# Side-chain substitutions in a minibinder against a DUF4156 domain-containing protein

The target is a DUF4156 domain-containing protein.

Target sequence: MKTPSKTLLTLMAMATLCACSTQLTEQGLNVSLVTATSSNQCNLIRMFTVRGAGADETLRMALNEAGALGADSMAVADGKETSDGAEITGAALICRQ

Starting binder: PKEEFESLVEEIMEIIEKNPKKLSPELIKAVIDFIEEIKKQGPSESKIFILRIFLYELKRKIS

The two are predicted to dock like this:
């Protein structure tokens, strides 16, 4: 029998920290939600993935992550919602100067 | 997929119609343009999820 990987335990710990409703940070409040089509003139900082208890909380987590990366905008590239939670893959973008 | 798309559009348009002063013109345009893109290309699970994310963002802006 093999023990669970350290990566699995880390993911469980991060999920536990998010069990209380995620609040938008000041940085996350300033991130604008855009589309892939409307973002074609933006500079990509990086792609990222966040997971939360549901789509609404996970959106707030994604906005916060984009803001922490220094983005002014975020596009949702992909995601899913299941009975166990939601996952968002976002693009942290600089669309304004 | 088609039924969920139509339900989401109805809810989104109701929010936009009832809250024109609370929503930026840029956000409204982005949502409407994305809805039109889905109509042209057909709904997919990914596009429906993204549209639902826009619904949550609209709800946040008007709360």

Every structure and binding effect described here is a computational prediction, not a measurement.

## The binder's third helix

The first candidate carries Ser46→Lys and Ile48→Leu in the binder's third helix. Ser46 hydrogen-bonds to target Asp78, while Ile48 has no steady target contact. The predicted effect on the binder's hold: tighter. Lys46 rests against Asp78, and Leu48 makes no lasting contact. A positive charge near that acid may help, though neither substitution is tested alone. Both carry forward into the reference, the best design so far.

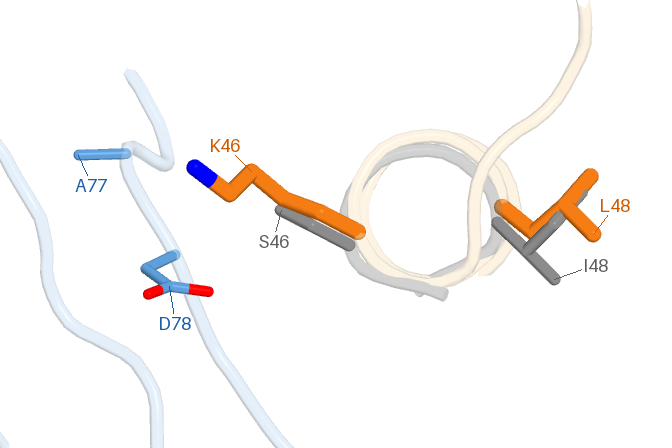
Ser46→Lys and Ile48→Leu near target Ala77 and Asp78, with old side chains gray, new ones orange and target residues blue. In every panel, a dashed line is a polar contact in that particular model; a bond that most other predictions lack is treated as absent in the text.

Next come Lys46→Val, at the contact with target Asp78, and Arg60→Phe, where the helix's far end meets target Leu24. Predicted affinity drops sharply. No dependable bound arrangement emerges. Both substitutions remove a long, positive side chain, and either could be responsible.

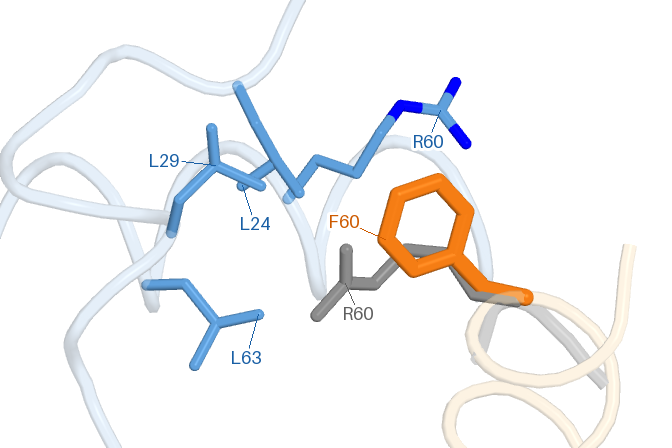
Arg60→Phe overlaid on the reference pose, near target Leu24, Leu29 and Leu63.

Lys46→His is paired with Phe49→Asn. The lysine touches target Asp78, and the phenylalanine lies across target strand residues Val76, Asp78, Gly79, Lys80 and Ile88. Together they greatly reduce predicted binding. The binder's placement becomes uncertain, plausibly in part because a small, polar asparagine cannot cover the surface as the ring does.

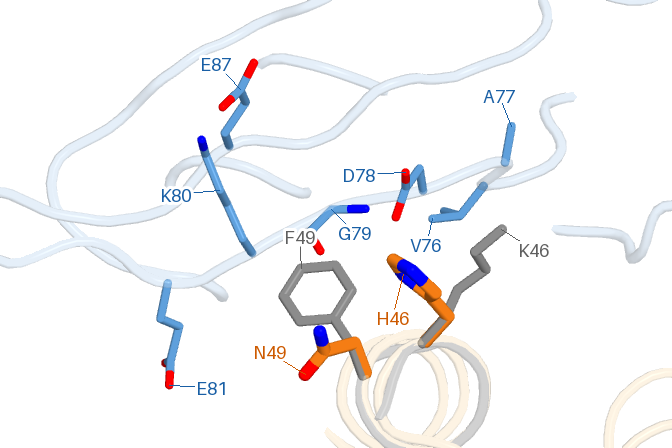
Phe49→Asn and Lys46→His overlaid on the reference pose, along target Val76 to Glu81.

Lys46→Arg and Ile50→Phe alter neighboring contacts with target Asp78 and Val76, respectively. Compared with the reference, this candidate shows a large loss of computed affinity. Its docking is unresolved. Arginine keeps the charge, so crowding by the phenylalanine is a reasonable but untested suspicion.

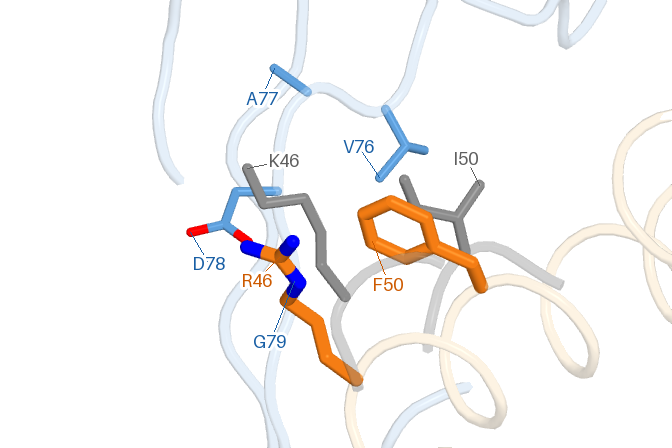
Ile50→Phe and Lys46→Arg beside target Val76 and Asp78.

Phe49→Tyr adds a hydroxyl to the ring on the target's strands, while Phe54→Leu replaces the ring against target Leu33 and Thr35. The upshot is much weaker predicted binding. With no reliable complex to inspect, an awkwardly buried hydroxyl and lost aromatic surface both remain possible causes.

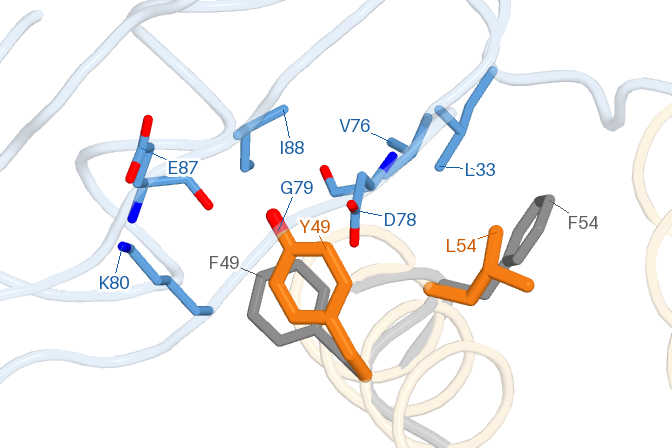
Phe49→Tyr and Phe54→Leu overlaid on the reference pose, near target Leu33, Gly79 and Ile88.

## The contact with target Leu24

Lys46→Ser restores the starting residue beside target Asp78, and Arg60→Tyr puts a ring at the contact with target Leu24. The modelled hold is far looser. The binder finds no well-defined position. Since serine is tolerated in the starting design, suspicion leans toward the tyrosine.

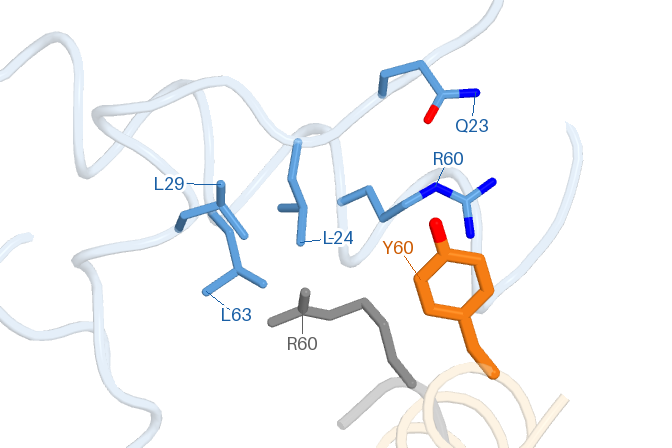
Arg60→Tyr near target Gln23, Leu24 and Leu63.

Leu27→Tyr enlarges a second-helix residue that only grazes target Leu33, and Arg60→His shortens the one reaching target Leu24. Expected affinity falls steeply. The bound geometry is again uncertain. Rings may suit binder position 60 less well than a flexible chain, but each comes with another substitution.

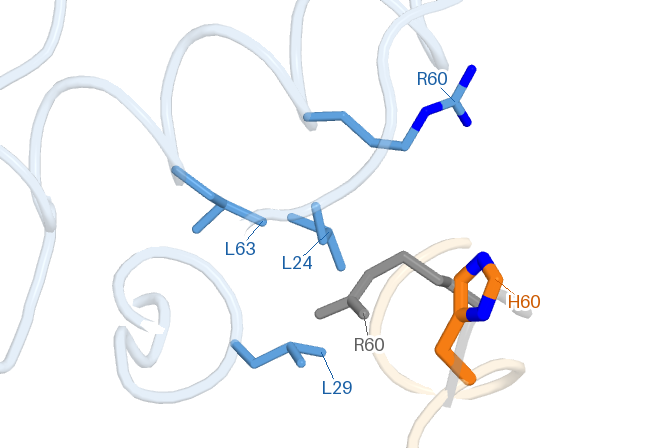
Arg60→His near target Leu24, Leu29 and Leu63.

## The middle of the binding face

Phe54→Ile changes only the ring lying against target Leu33 and Thr35. It greatly weakens predicted binding. No convincing complex forms in the model. Isoleucine is also hydrophobic, so this loop of the target probably needs phenylalanine's reach or flat shape.

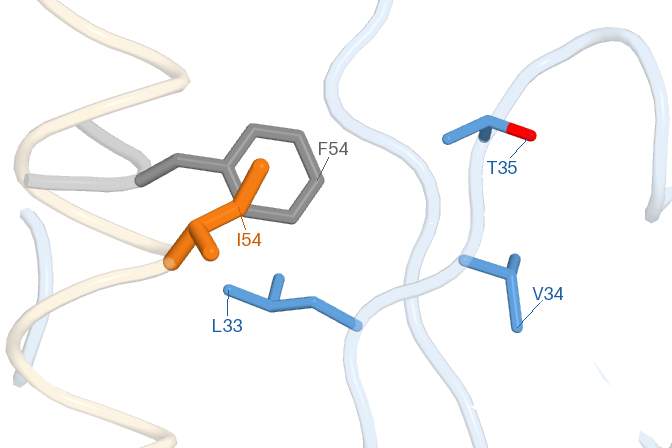
Phe54→Ile beside target Leu33, Val34 and Thr35.

Phe49→Ala and Phe54→Val shrink both the residue on the target's strands and the one on its Leu33 loop. Relative to the reference, the computed loss of affinity is large. The binder cannot be placed reliably, consistent with the removal of so much nonpolar surface.

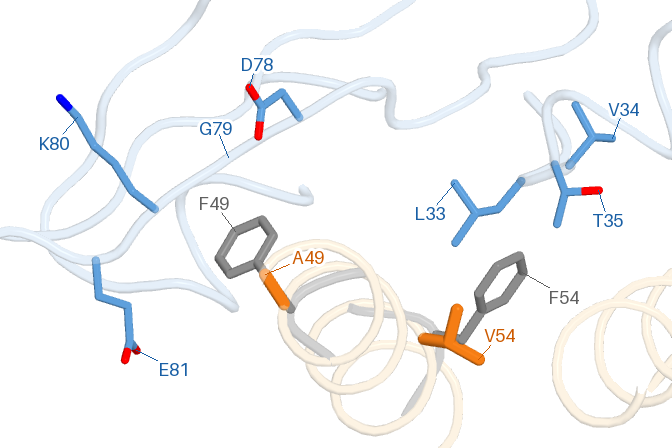
Phe49→Ala and Phe54→Val overlaid on the reference pose, near target Leu33, Thr35, Gly79 and Lys80.

Glu57→Gln neutralizes a third-helix side chain that leans on target Leu33, while nearly preserving its shape. This candidate is predicted to bind much worse. Its position on the target is unsettled. The charge may matter, but the contact with a leucine does not explain why.

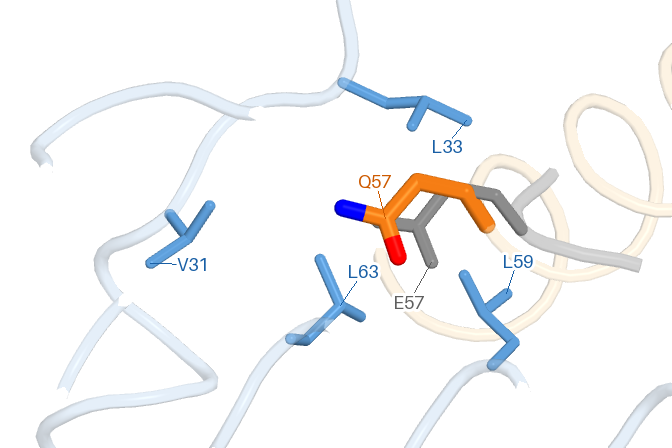
Glu57→Gln near target Val31, Leu33, Leu59 and Leu63.

Ile53→Leu reshapes the residue touching target Leu59 and Ile88, and Phe54→Thr replaces the ring on target Leu33 and Thr35. The predicted grip is far looser. No trustworthy arrangement results. Losing Phe54 could account for this, so little can be concluded about Leu53.

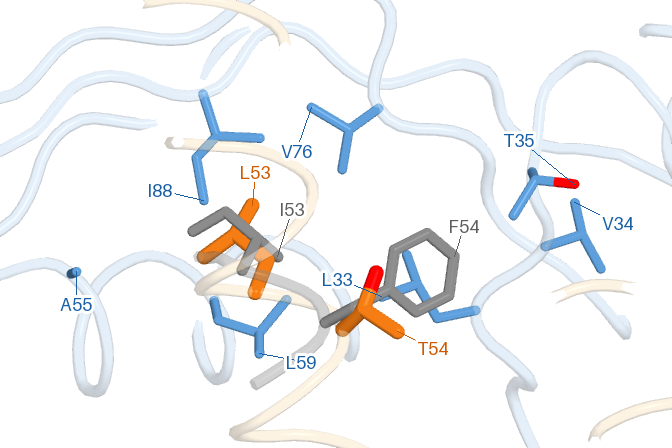
Ile53→Leu and Phe54→Thr among target Leu33, Thr35, Leu59 and Ile88.

Glu37→Leu replaces a second-helix residue hydrogen-bonded to target Thr37, and Glu57→Ile replaces the one against target Leu33. Modelled affinity decreases greatly. The docking is uncertain. Leucine cannot make that hydrogen bond, and position 57 again loses its charge; either may contribute.

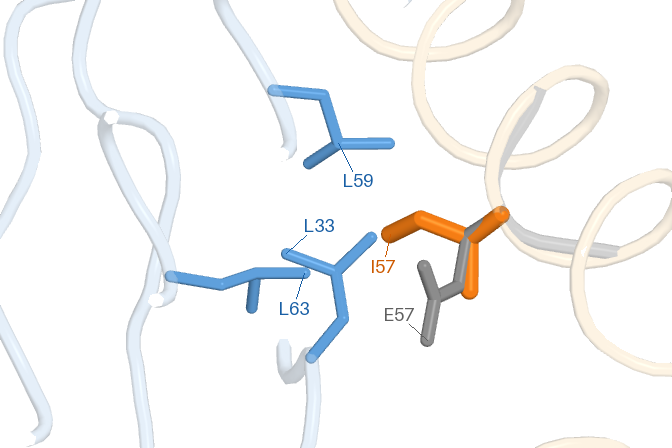
Glu57→Ile overlaid on the reference pose, near target Leu33, Leu59 and Leu63.

Phe49→Ala, now alone, removes the ring spanning the target's strands around Gly79 and Ile88. It sharply reduces expected binding. The model offers no firm placement. Glycine has no side chain and leaves backbone exposed, which a broad ring can probably cover far better than a methyl group.

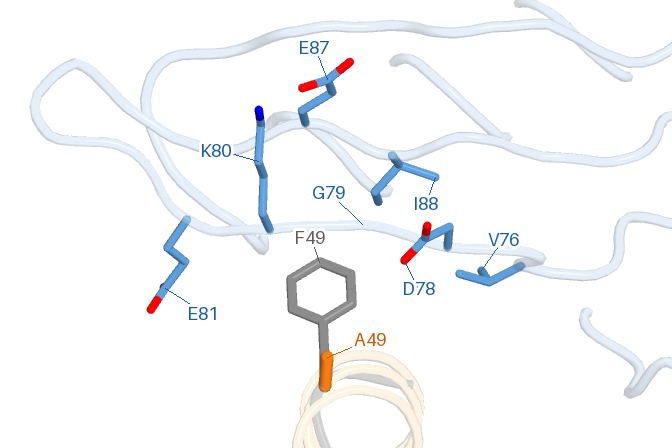
Phe49→Ala overlaid on the reference pose, near target Val76, Gly79, Lys80 and Ile88.

Tyr56→Phe removes the hydroxyl from a ring resting on Ala55 and Asp56 in a target helix. Against the reference, it shows a loss of predicted affinity. Phe56 keeps the same neighbors, so the contacts give no explanation. A polar tip may simply be more comfortable near the aspartate.

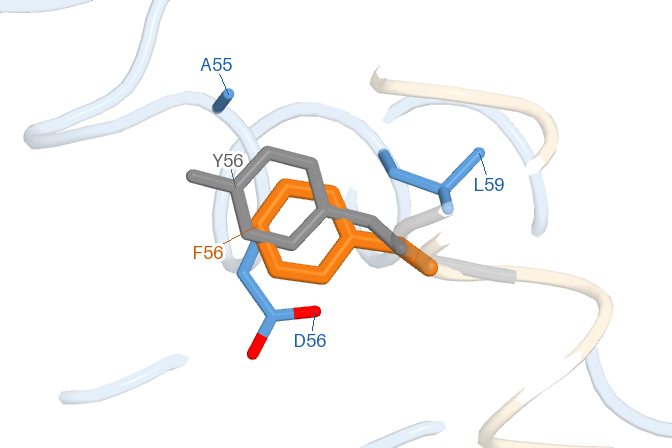
Tyr56→Phe beside target Ala55, Asp56 and Leu59.

## The second helix and neighboring contacts

Ala30→Asn lengthens a second-helix residue that just brushes target Thr35. The result is better predicted binding. Asn30 hydrogen-bonds to the backbone of target Leu33, a bond that alanine's side chain cannot make and the likely source of the gain. This candidate becomes the reference.

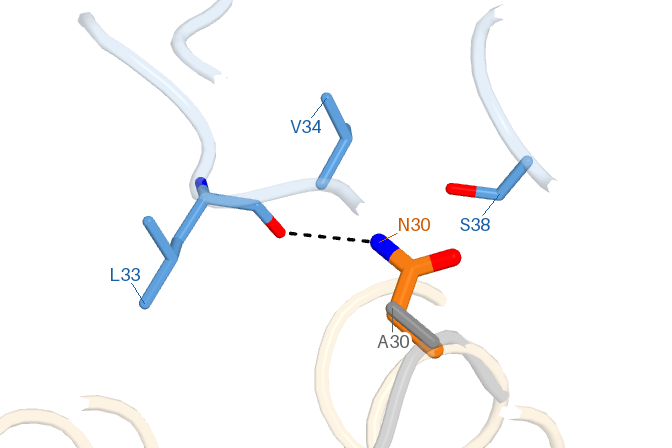
Ala30→Asn near target Leu33, Val34 and Ser38.

Asn30→Arg and Glu37→Asn replace the residues hydrogen-bonded to the target's Leu33 backbone and Thr37, respectively. The computed hold is much looser. The complex is poorly defined. Arginine may be too long for its site, or asparagine too short to reach Thr37.

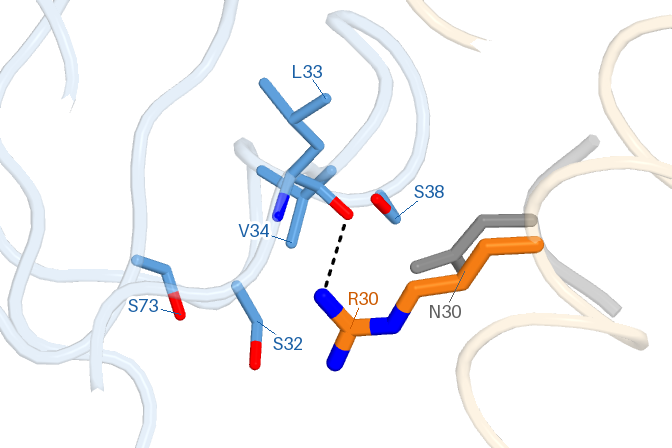
Asn30→Arg near target Ser32, Leu33 and Ser38.

In the third helix, Arg52→Gln replaces the salt-bridge partner of target Glu81, and Arg60→Met changes the residue against target Leu24. Predicted affinity falls greatly. Gln52 scarcely reaches Glu81, and binder Phe49 loses contact with target Asp78. Met60 still meets Leu24 and also touches the target's own Arg60. The broken salt bridge is a plausible cause, though the methionine may share responsibility.

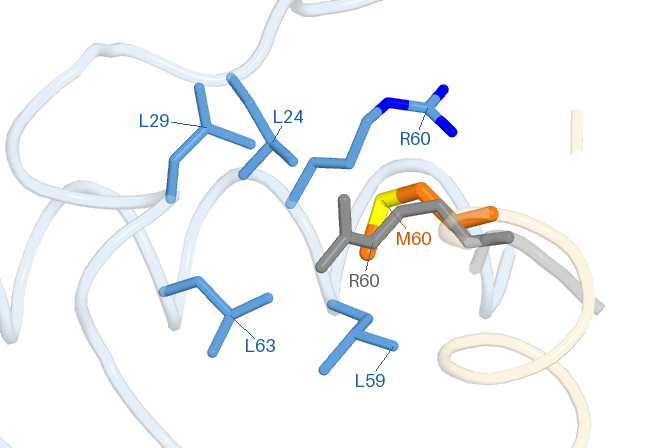
Arg60→Met near target Leu24, Leu59, Arg60 and Leu63.

Asn30→Asp puts a charge on the residue bonded to the target's Leu33 backbone, and Phe34→Leu shrinks a second-helix residue lying on target Thr35. Together they boost predicted binding. Asp30 now sits against Thr35 and hydrogen-bonds to target Ser38, while Leu34 has no persistent target contact. Binder Glu37 loses its bond to target Thr37, and binder Phe49 its contacts with target Val76 and Asp78. A carboxylate is a good partner for a serine hydroxyl, and the smaller leucine may let the helix resettle, but their contributions cannot be separated. Both enter the reference.

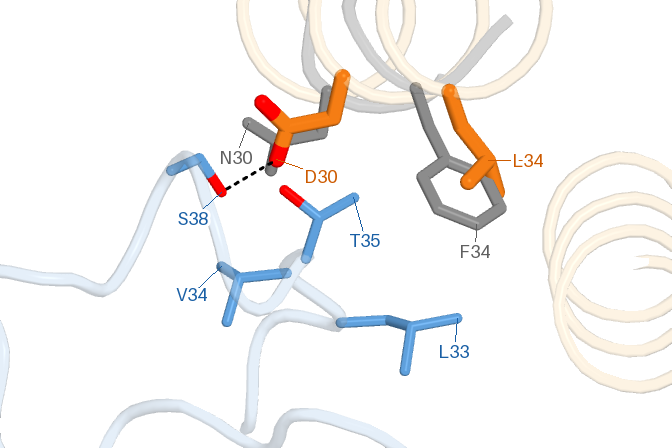
Asn30→Asp and Phe34→Leu beside target Leu33, Thr35 and Ser38.

Asp30→Val replaces the residue contacting target Thr35 and Ser38, and Tyr56→Pro replaces the ring on target Ala55 and Asp56. Compared with the reference, the expected loss of affinity is large. No clear binding mode remains. Valine's side chain cannot hydrogen-bond, and proline is likely to distort the third helix.

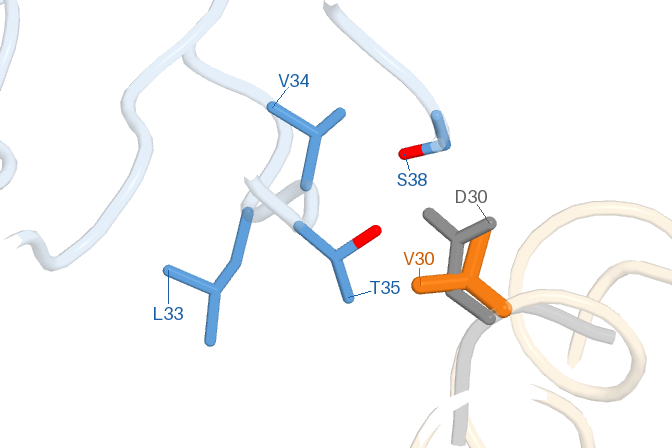
Asp30→Val overlaid on the reference pose, near target Thr35 and Ser38.

## What this target wants from a binder

The best design combines Ala30→Asp, Phe34→Leu, Ser46→Lys and Ile48→Leu. It is predicted to bind far better than the starting binder, with a confidently modelled interface.

Final binder: PKEEFESLVEEIMEIIEKNPKKLSPELIKDVIDLIEEIKKQGPSEKKLFILRIFLYELKRKIS

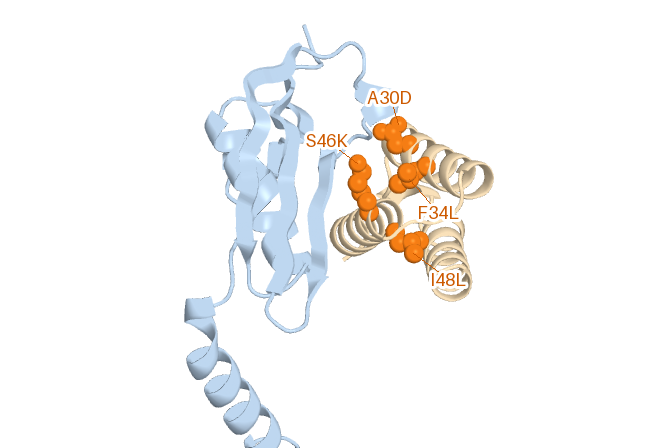
The final complex, with the target pale blue, the binder pale orange and side chains that differ from the start as orange spheres.

The predictions favor keeping the third helix's binding face largely intact. Single substitutions support Phe49 over target Gly79 and Ile88, Phe54 against the target's Leu33–Thr35 loop, Glu57 beside target Leu33, and Tyr56 on target Ala55 and Asp56.

Evidence from paired substitutions is less direct. It favors branched hydrophobic residues at Ile50, facing target Val76, and Ile53, facing target Leu59 and Ile88. It also favors long, positive side chains: Lys46 by target Asp78, Arg52 bridging to target Glu81, and Arg60 against target Leu24.

On the second helix, the predictions favor a short hydrogen-bonding residue at position 30, best as aspartate bonded to target Ser38 and accompanied by Leu34. The ring at position 34 and Glu37's hydrogen bond appear dispensable in that setting.

The models argue against shrinking Phe49 or Phe54, neutralizing Glu57 and removing Tyr56's hydroxyl. More tentatively, they discourage breaking the Arg52 salt bridge, placing rings at positions 50 or 60, and putting proline in the third helix.